The target was UPF0102 protein SAMN05216518_1239 from Bacteroidota.

Target sequence: MAEHNRIGNEGEDAAVDYLVRLGYDILHRNWRFGHYELDIVAYDPDDKKVAVIEVKTRSTIDFGNPEDAVTEGKIRRIVSATDAYINEYDVDEDVRFDVMSVVKSSDSGWKICHIKDAFFPPLWE

Starting nanobody: QVQLQESGGGLVQAGGSLRLSCAASGSTFRIISYDWDRQAPGKQRELVATINNDGITMYADSVKGRFTISRDNAKNTVYLQMNSLKPEDTAVYYCNAEQLIAFLLFKEYWGQGTQVTVSS

Computed backbone of the complex, before any changes:
């Protein structure tokens, strides 16, 4: 099995565990709508918001490459899938878009960073 | 751009203490973590300690219970308190910061390093 696939699966599990320890309620994982997918949808009881969370799993030596970031298209897809999610489950809470960075440590641990409000939906229609 | 400046290194006897500082300047918005790394001669760089934006810390096994990472957000400064120092802690210590610069795009910054030498 490729190391990248194994790290990705374990990294998302680590992100979920981090959120649960902080008191989040995990509503859905890998929720799919057509060609779109939401990595984690969770409820933040402190902020009283539904967080749509994208997880970036990286090895310690992998740094972001600008050519690898298809940000505008990905943001549009996440917002569209979130609109579908809101309608499907009649979400009344405010929605927040977060990013989590998950890096595997050499000691079998995970360096986890959670960035709240990492982006806002664009105003275009 | 973020610039990192380490200070506080030096020569200390085994069993002694040092406190390293790293001041961040420039465009520090969305720095998501600070690390201290070290590199001894002839060895690969290793992570010593990290602190994330929620204040959660992580340490290498070789320094647990002896070293403490902390941050002062008002001063954009991160610290490494090193107690009970051993000769094997001798290394150049580097401050590292990671920043979210765009959606899912991260950038890493390094200081120039500060020498810590622990004599027996």
């Amino acid at each position: 099995m490729a190391e990248h696939n194994r790290i990705g699966n374990e990294g998302e599990d680590a992100a979920v565990d981090y959120l649960v320890r902080l008191g989040y309620d995990i509503l859905h994982r890998n929720w799919r709508f057509g060609h779109y997918e939401l990595d984690i949808v969770a409820y933040d009881p402190d902020d009283k918001k539904v967080a749509v969370i994208e997880v970036k799993t990286r090895s310690t030596i992998d740094f972001g490459n600008p050519e690898d970031a298809v940000t505008e298209g990905k943001i549009r897809r996440i917002v569209s899938a979130t609109d579908a999610y809101i309608n499907e489950y009649d979400v009344d809470e405010d929605v927040r878009f977060d990013v989590m960075s998950v890096v595997k440590s050499s000691d079998s641990g995970w360096k986890i960073c959670h960035i709240k409000d990492a982006f806002f939906p664009p105003l275009w229609e | 751009q973020v610039q990192l400046q380490e200070s506080g290194g030096g020569l200390v006897q085994a069993g002694g203490s040092l406190r390293l500082s790293c001041a961040a300047s420039g465009s520090t918005f969305r720095i998501i973590s600070y690390d201290w790394d070290r590199q001894a001669p002839g060895k690969q760089r290793e992570l010593v300690a990290t602190i994330n934006n929620d204040g959660i810390t992580m340490y290498a096994d070789s320094v647990k219970g002896r070293f403490t990472i902390s941050r002062d957000n008002a001063k954009n400064t991160v610290y490494l308190q090193m107690n009970s120092l051993k000769p094997e802690d001798t290394a150049v210590y580097y401050c590292n910061a990671e920043q979210l610069i765009a959606f899912l795009l991260f950038k890493e910054y390094w200081g120039q390093g500060t020498q810590v030498t622990v004599s027996s």

All structures and changes in binding were computed, not measured.

The first design was N52→M/M58→Q. The binder's N52 had hydrogen-bonded to target Y18 and the I112 backbone, while M58 lay against target G109 and W110. The variant was predicted to bind far less tightly than the starting nanobody. It had no reliable placement, possibly because methionine could not replace asparagine's hydrogen bonds.

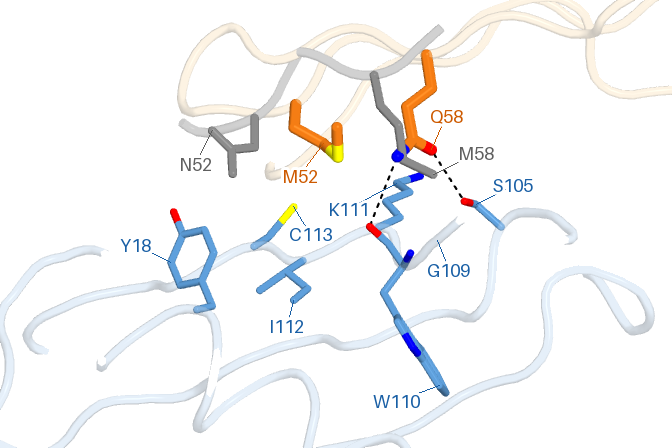
N52→M/M58→Q near target Y18, W110 and I112, with old side chains gray, new ones orange and target residues blue. The close-ups each come from a single predicted structure, whose polar contacts are dashed; some don't hold up in repeat predictions, and the text doesn't count them.

L105→K/E108→N changed CDR3, where L105 had touched target G64, N65 and A69, and E108 had touched target F63. The model suggested tighter binding, making this the best design so far. K105 met target P66, N108 had no steady partner, and binder F103 lost target I78. These contacts did not explain the gain.

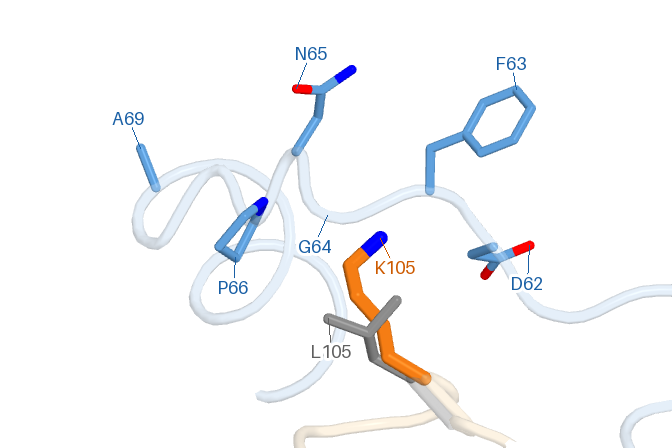
L105→K near target G64, N65, P66 and A69.

In D54→E/L100→K, the aspartate had hydrogen-bonded to target Y18 and the leucine had rested on target I115. The predicted effect was to weaken binding greatly, leaving no dependable pose. Glutamate may have overreached Y18, or lysine's charge may have suited the hydrophobic I115 poorly.

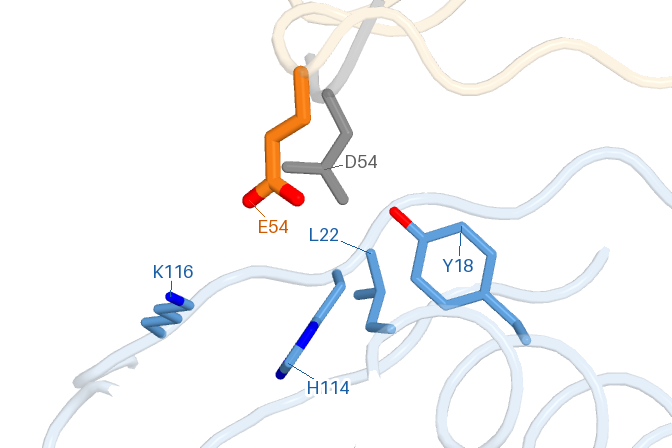
D54→E near target Y18, L22 and H114.

Next came T28→I/M58→Q/L100→M. T28 had no lasting contact, M58 had touched target G109, W110 and K111, and L100 had touched target I115. The edits seemed to help predicted binding and were carried forward. Q58 hydrogen-bonded to the target's W110 backbone, M100 spanned target V99, I115 and A118, and I28 remained unengaged. Binder F103 also picked up target E54 and I78. Either the new bond or the broader packing could have helped, and Q58's presence here cast suspicion on N52→M in the first design.

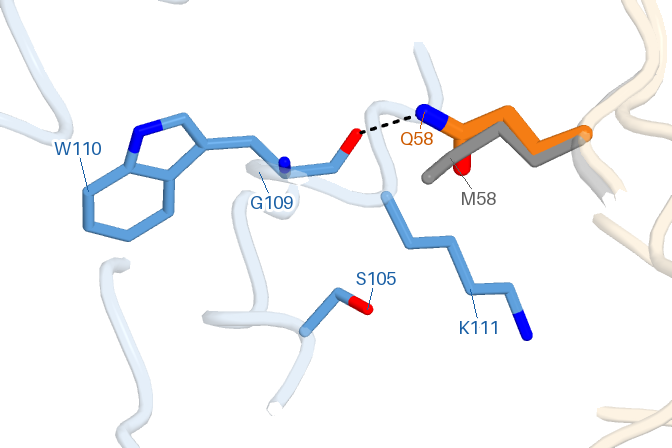
M58→Q near target G109, W110 and K111.

I32→T/F103→Y altered two hydrophobic residues. I32 had lain on target C113 and I115, and F103 among target E54, T71, K74, I75, I78, V99 and F119. The modelled complex bound far less tightly than the best design so far. T32 kept both partners, but Y103 retained only I75, V99 and F119, suggesting that its hydroxyl fitted this largely nonpolar pocket poorly. Threonine's polarity may also have contributed.

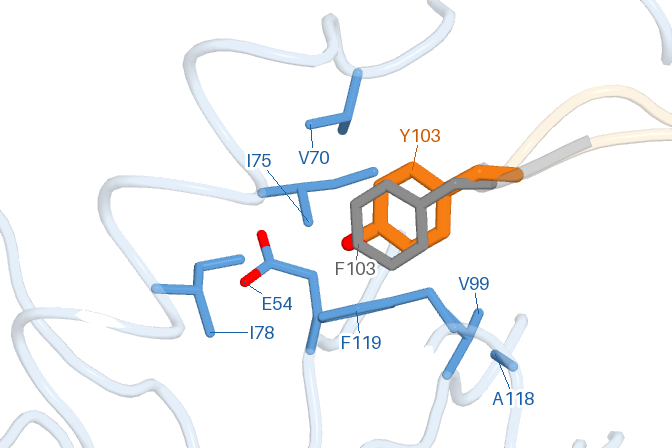
F103→Y near target I75, I78, V99 and F119.

In Q99→E/M100→F, the glutamine had no steady partner, while the methionine had covered target V99, I115 and A118. Modelling indicated that the pair tightened binding, and both edits were kept. E99 stayed unengaged and F100 lay on target I115 and A118. Nearby, binder L104 traded target E54 for K56, binder K105 gained packing against target N65 and D68, and binder R30 lost its bond to the target's D117 backbone. The aromatic ring may have seated CDR3 better, though neither edit was tested alone.

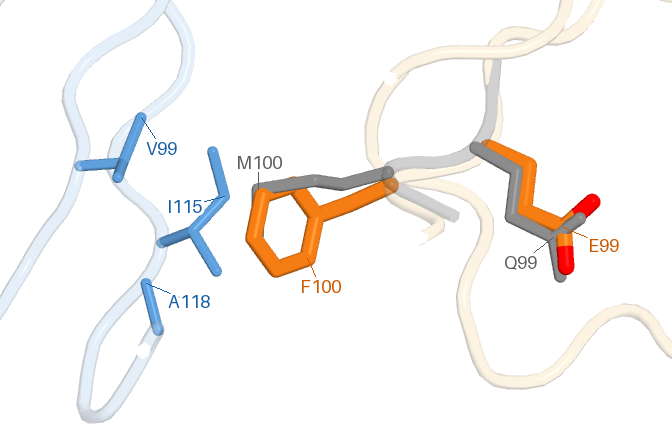
Q99→E/M100→F with target V99, I115 and A118.

E98→H/F106→I replaced two neighbours of target R58. E98 had formed a salt bridge with it, while F106 had touched it and target S101, with a backbone hydrogen bond to target N65. The computed effect was much weaker binding than the best design so far. No trustworthy pose emerged, plausibly because the arginine lost both a countercharge and an aromatic partner.

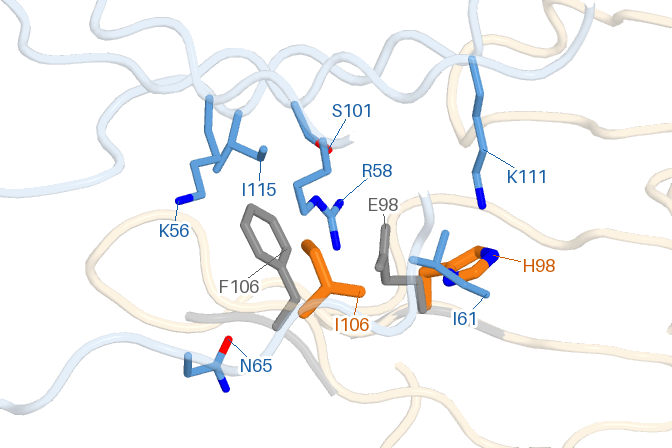
E98→H/F106→I laid onto the earlier design's pose, near target R58, N65 and S101.

N52→K/F100→M/K105→G changed the asparagine bonded to target Y18 and I112, the ring on target I115 and A118, and the lysine salt-bridged to target D68. The combination appeared to hurt predicted binding badly, and its placement was uncertain. Methionine had been tolerated at binder position 100, so the lost polar interactions were likelier causes.

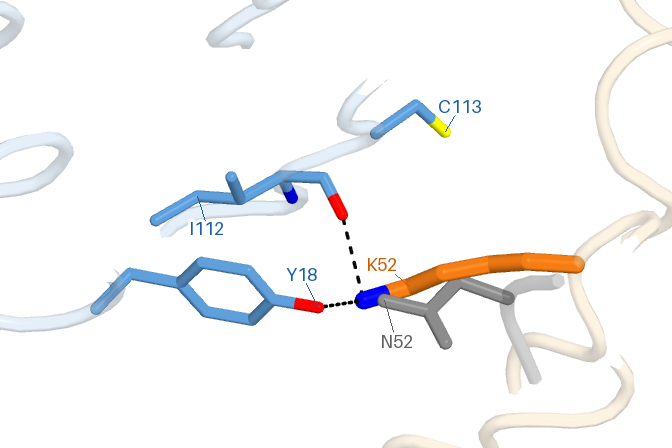
N52→K near target Y18, I112 and C113.

Before N53→Q/K105→Q, N53 had hydrogen-bonded to the target's H114 backbone, and K105 had engaged target N65 and D68. The variant was expected to bind far less tightly than the best design so far. Q53 kept its bond, but Q105 offered D68 a hydrogen bond in place of a salt bridge. Although binder E98 gained a salt bridge to target K111, binder F106 lost its bond to N65, and binder N108 and W110 lost contacts they had by then formed with target I61. Removing the charge may have unsettled this stretch of the binder.

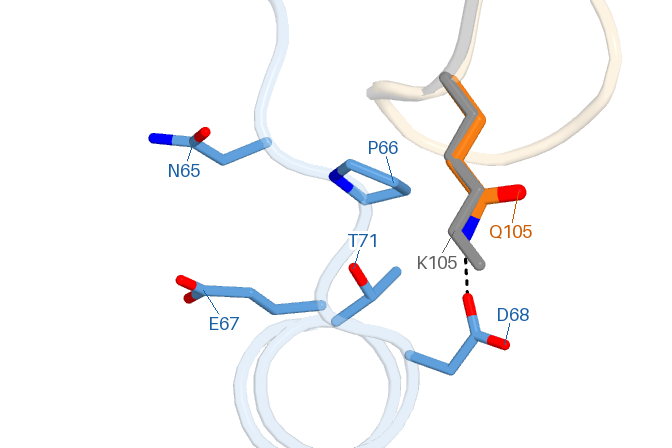
K105→Q near target N65 and D68.

D54→F/F103→I replaced a hydrogen-bond partner of target Y18 and the ring in the target's I75, I78 and F119 pocket. The model pointed to much looser binding and gave no convincing arrangement. Phenylalanine could not supply that bond, and isoleucine may have underfilled the pocket.

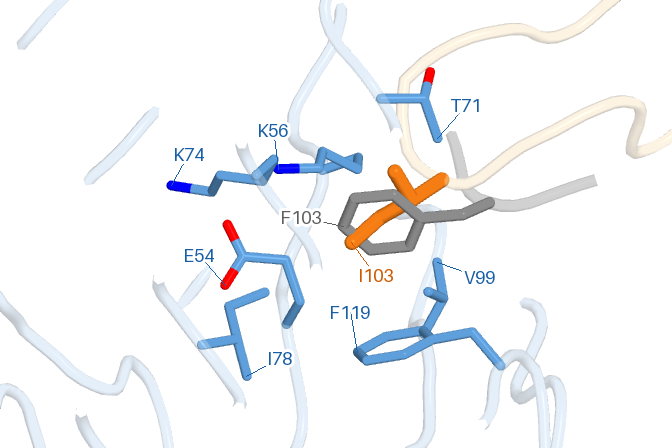
F103→I near target I78, V99 and F119.

F103→P/K105→G changed the same ring along with the lysine paired with target D68. Together they weakened predicted binding sharply. P103 reached only target T71, I75 and F119, G105 held no steady contact, and the binder again lost target I61. Smaller side chains and altered backbone flexibility probably outweighed binder F106's new contacts with target K56 and I115.

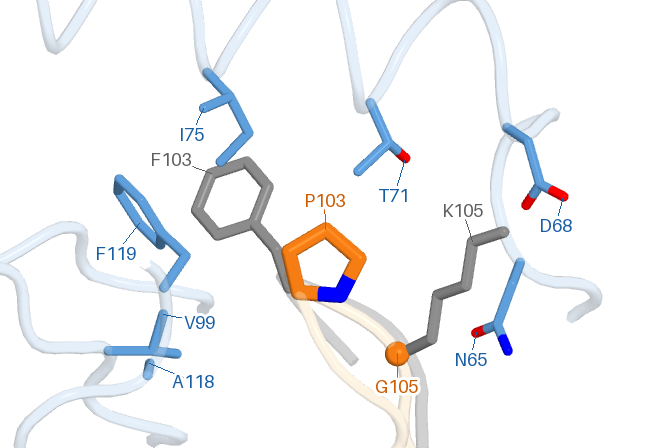
F103→P/K105→G near target D68, T71, I75 and F119.

N52→Q/Q58→F edited CDR2, where N52 had bonded to target Y18 and I112, and Q58 to the target's W110 backbone. The pair seemed very harmful to computed binding, with no reliable pose. Glutamine may have been too long for asparagine's site, and phenylalanine's side chain could not hydrogen-bond to the backbone.

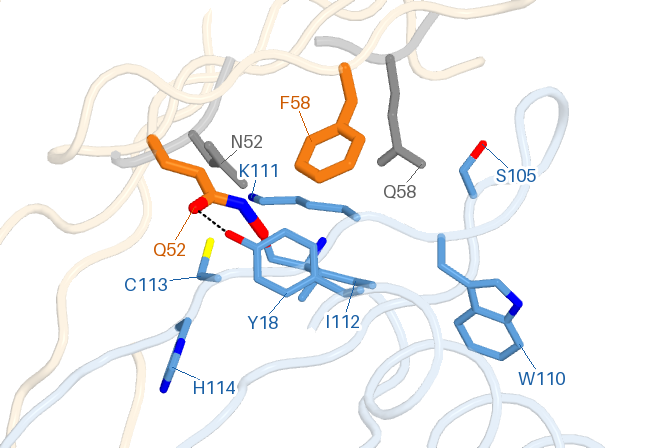
N52→Q/Q58→F near target Y18, W110 and I112.

I32→D/N52→E put acids where the binder had touched target C113 and I115 and bonded to target Y18 and I112. Predicted binding was far weaker than for the best design so far, and the contacts could not be assigned. Burying charge against a nonpolar patch, or again disturbing N52's bonds, could explain it.

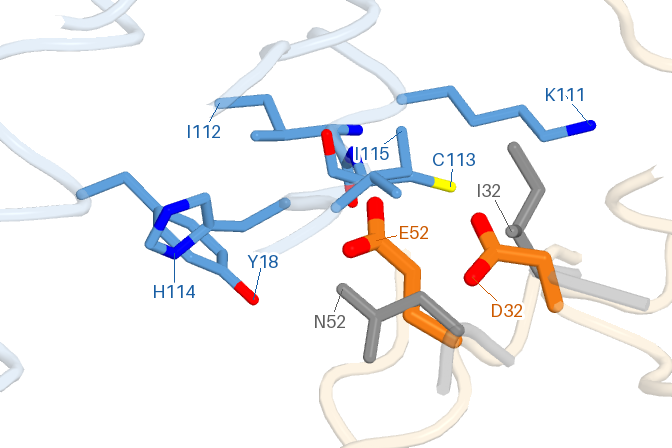
I32→D/N52→E laid onto the earlier design's pose, near target Y18, I112, C113 and I115.

In T50→N/F100→Y, the threonine had only grazed target K111, and the phenylalanine had covered target I115 and A118. The modelled complex suggested greatly loosened binding. Y100 kept both partners and added a hydrogen bond to the A118 backbone, while binder N50 and L47 pressed against K111. However, binder S33 lost its bond to K111, F106 its bond to target N65, and K105 its packing on target D68. The new contacts apparently came at the expense of more useful ones.

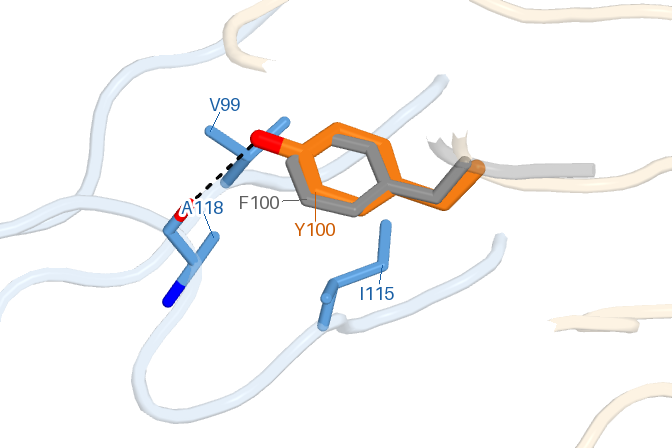
F100→Y near target V99, I115 and A118.

S33→Y/F106→W enlarged the serine bonded to target K111 and the ring lying on target R58 and S101. These edits appeared to hurt predicted binding severely. No credible pose was found, perhaps because one or both sites lacked room.

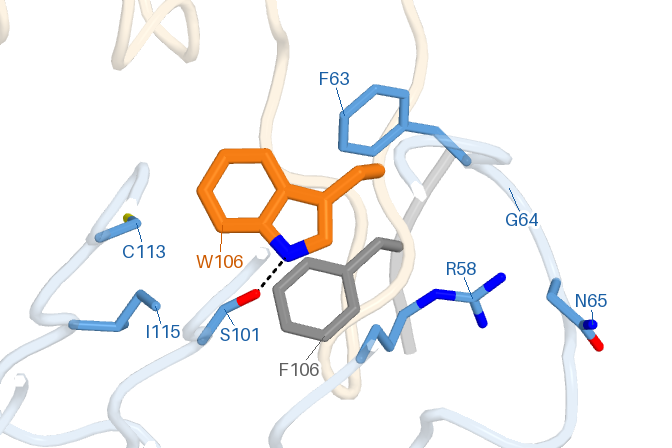
F106→W near target R58, N65 and S101.

The best design overall came from Q99→E/M100→F. Relative to the start, it carried T28→I/M58→Q/Q99→E/L100→F/L105→K/E108→N and was predicted to bind far more tightly.

Final nanobody: QVQLQESGGGLVQAGGSLRLSCAASGSIFRIISYDWDRQAPGKQRELVATINNDGITQYADSVKGRFTISRDNAKNTVYLQMNSLKPEDTAVYYCNAEEFIAFLKFKNYWGQGTQVTVSS

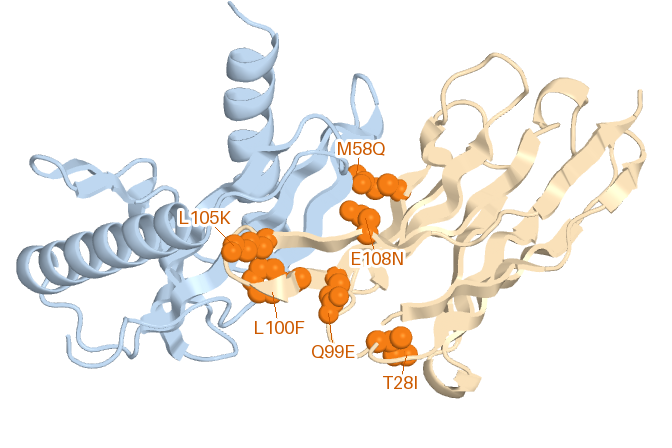
The whole final complex, with the target pale blue, the binder pale orange and side chains that differ from the start as orange spheres.

For this target, the predictions favored hydrophobic packing surrounded by well-matched polar groups. The binder's F103 filled the pocket around target I75, I78, V99 and F119, its I32 and F100 covered target I115, and its F106 lay against target R58. Binder D35, E98 and K105 supplied opposite charges to target K111, R58 and D68, respectively. Short polar side chains at binder S33, N52, N53 and D54 provided hydrogen bonds, joined by Q58 reaching the target's backbone.

The predictions disfavored designs that replaced binder N52 or F103, removed K105's charge, placed charge against target I115, or added bulk at binder positions 33 and 106. Because every design combined edits, each of these preferences for a single position remained an inference.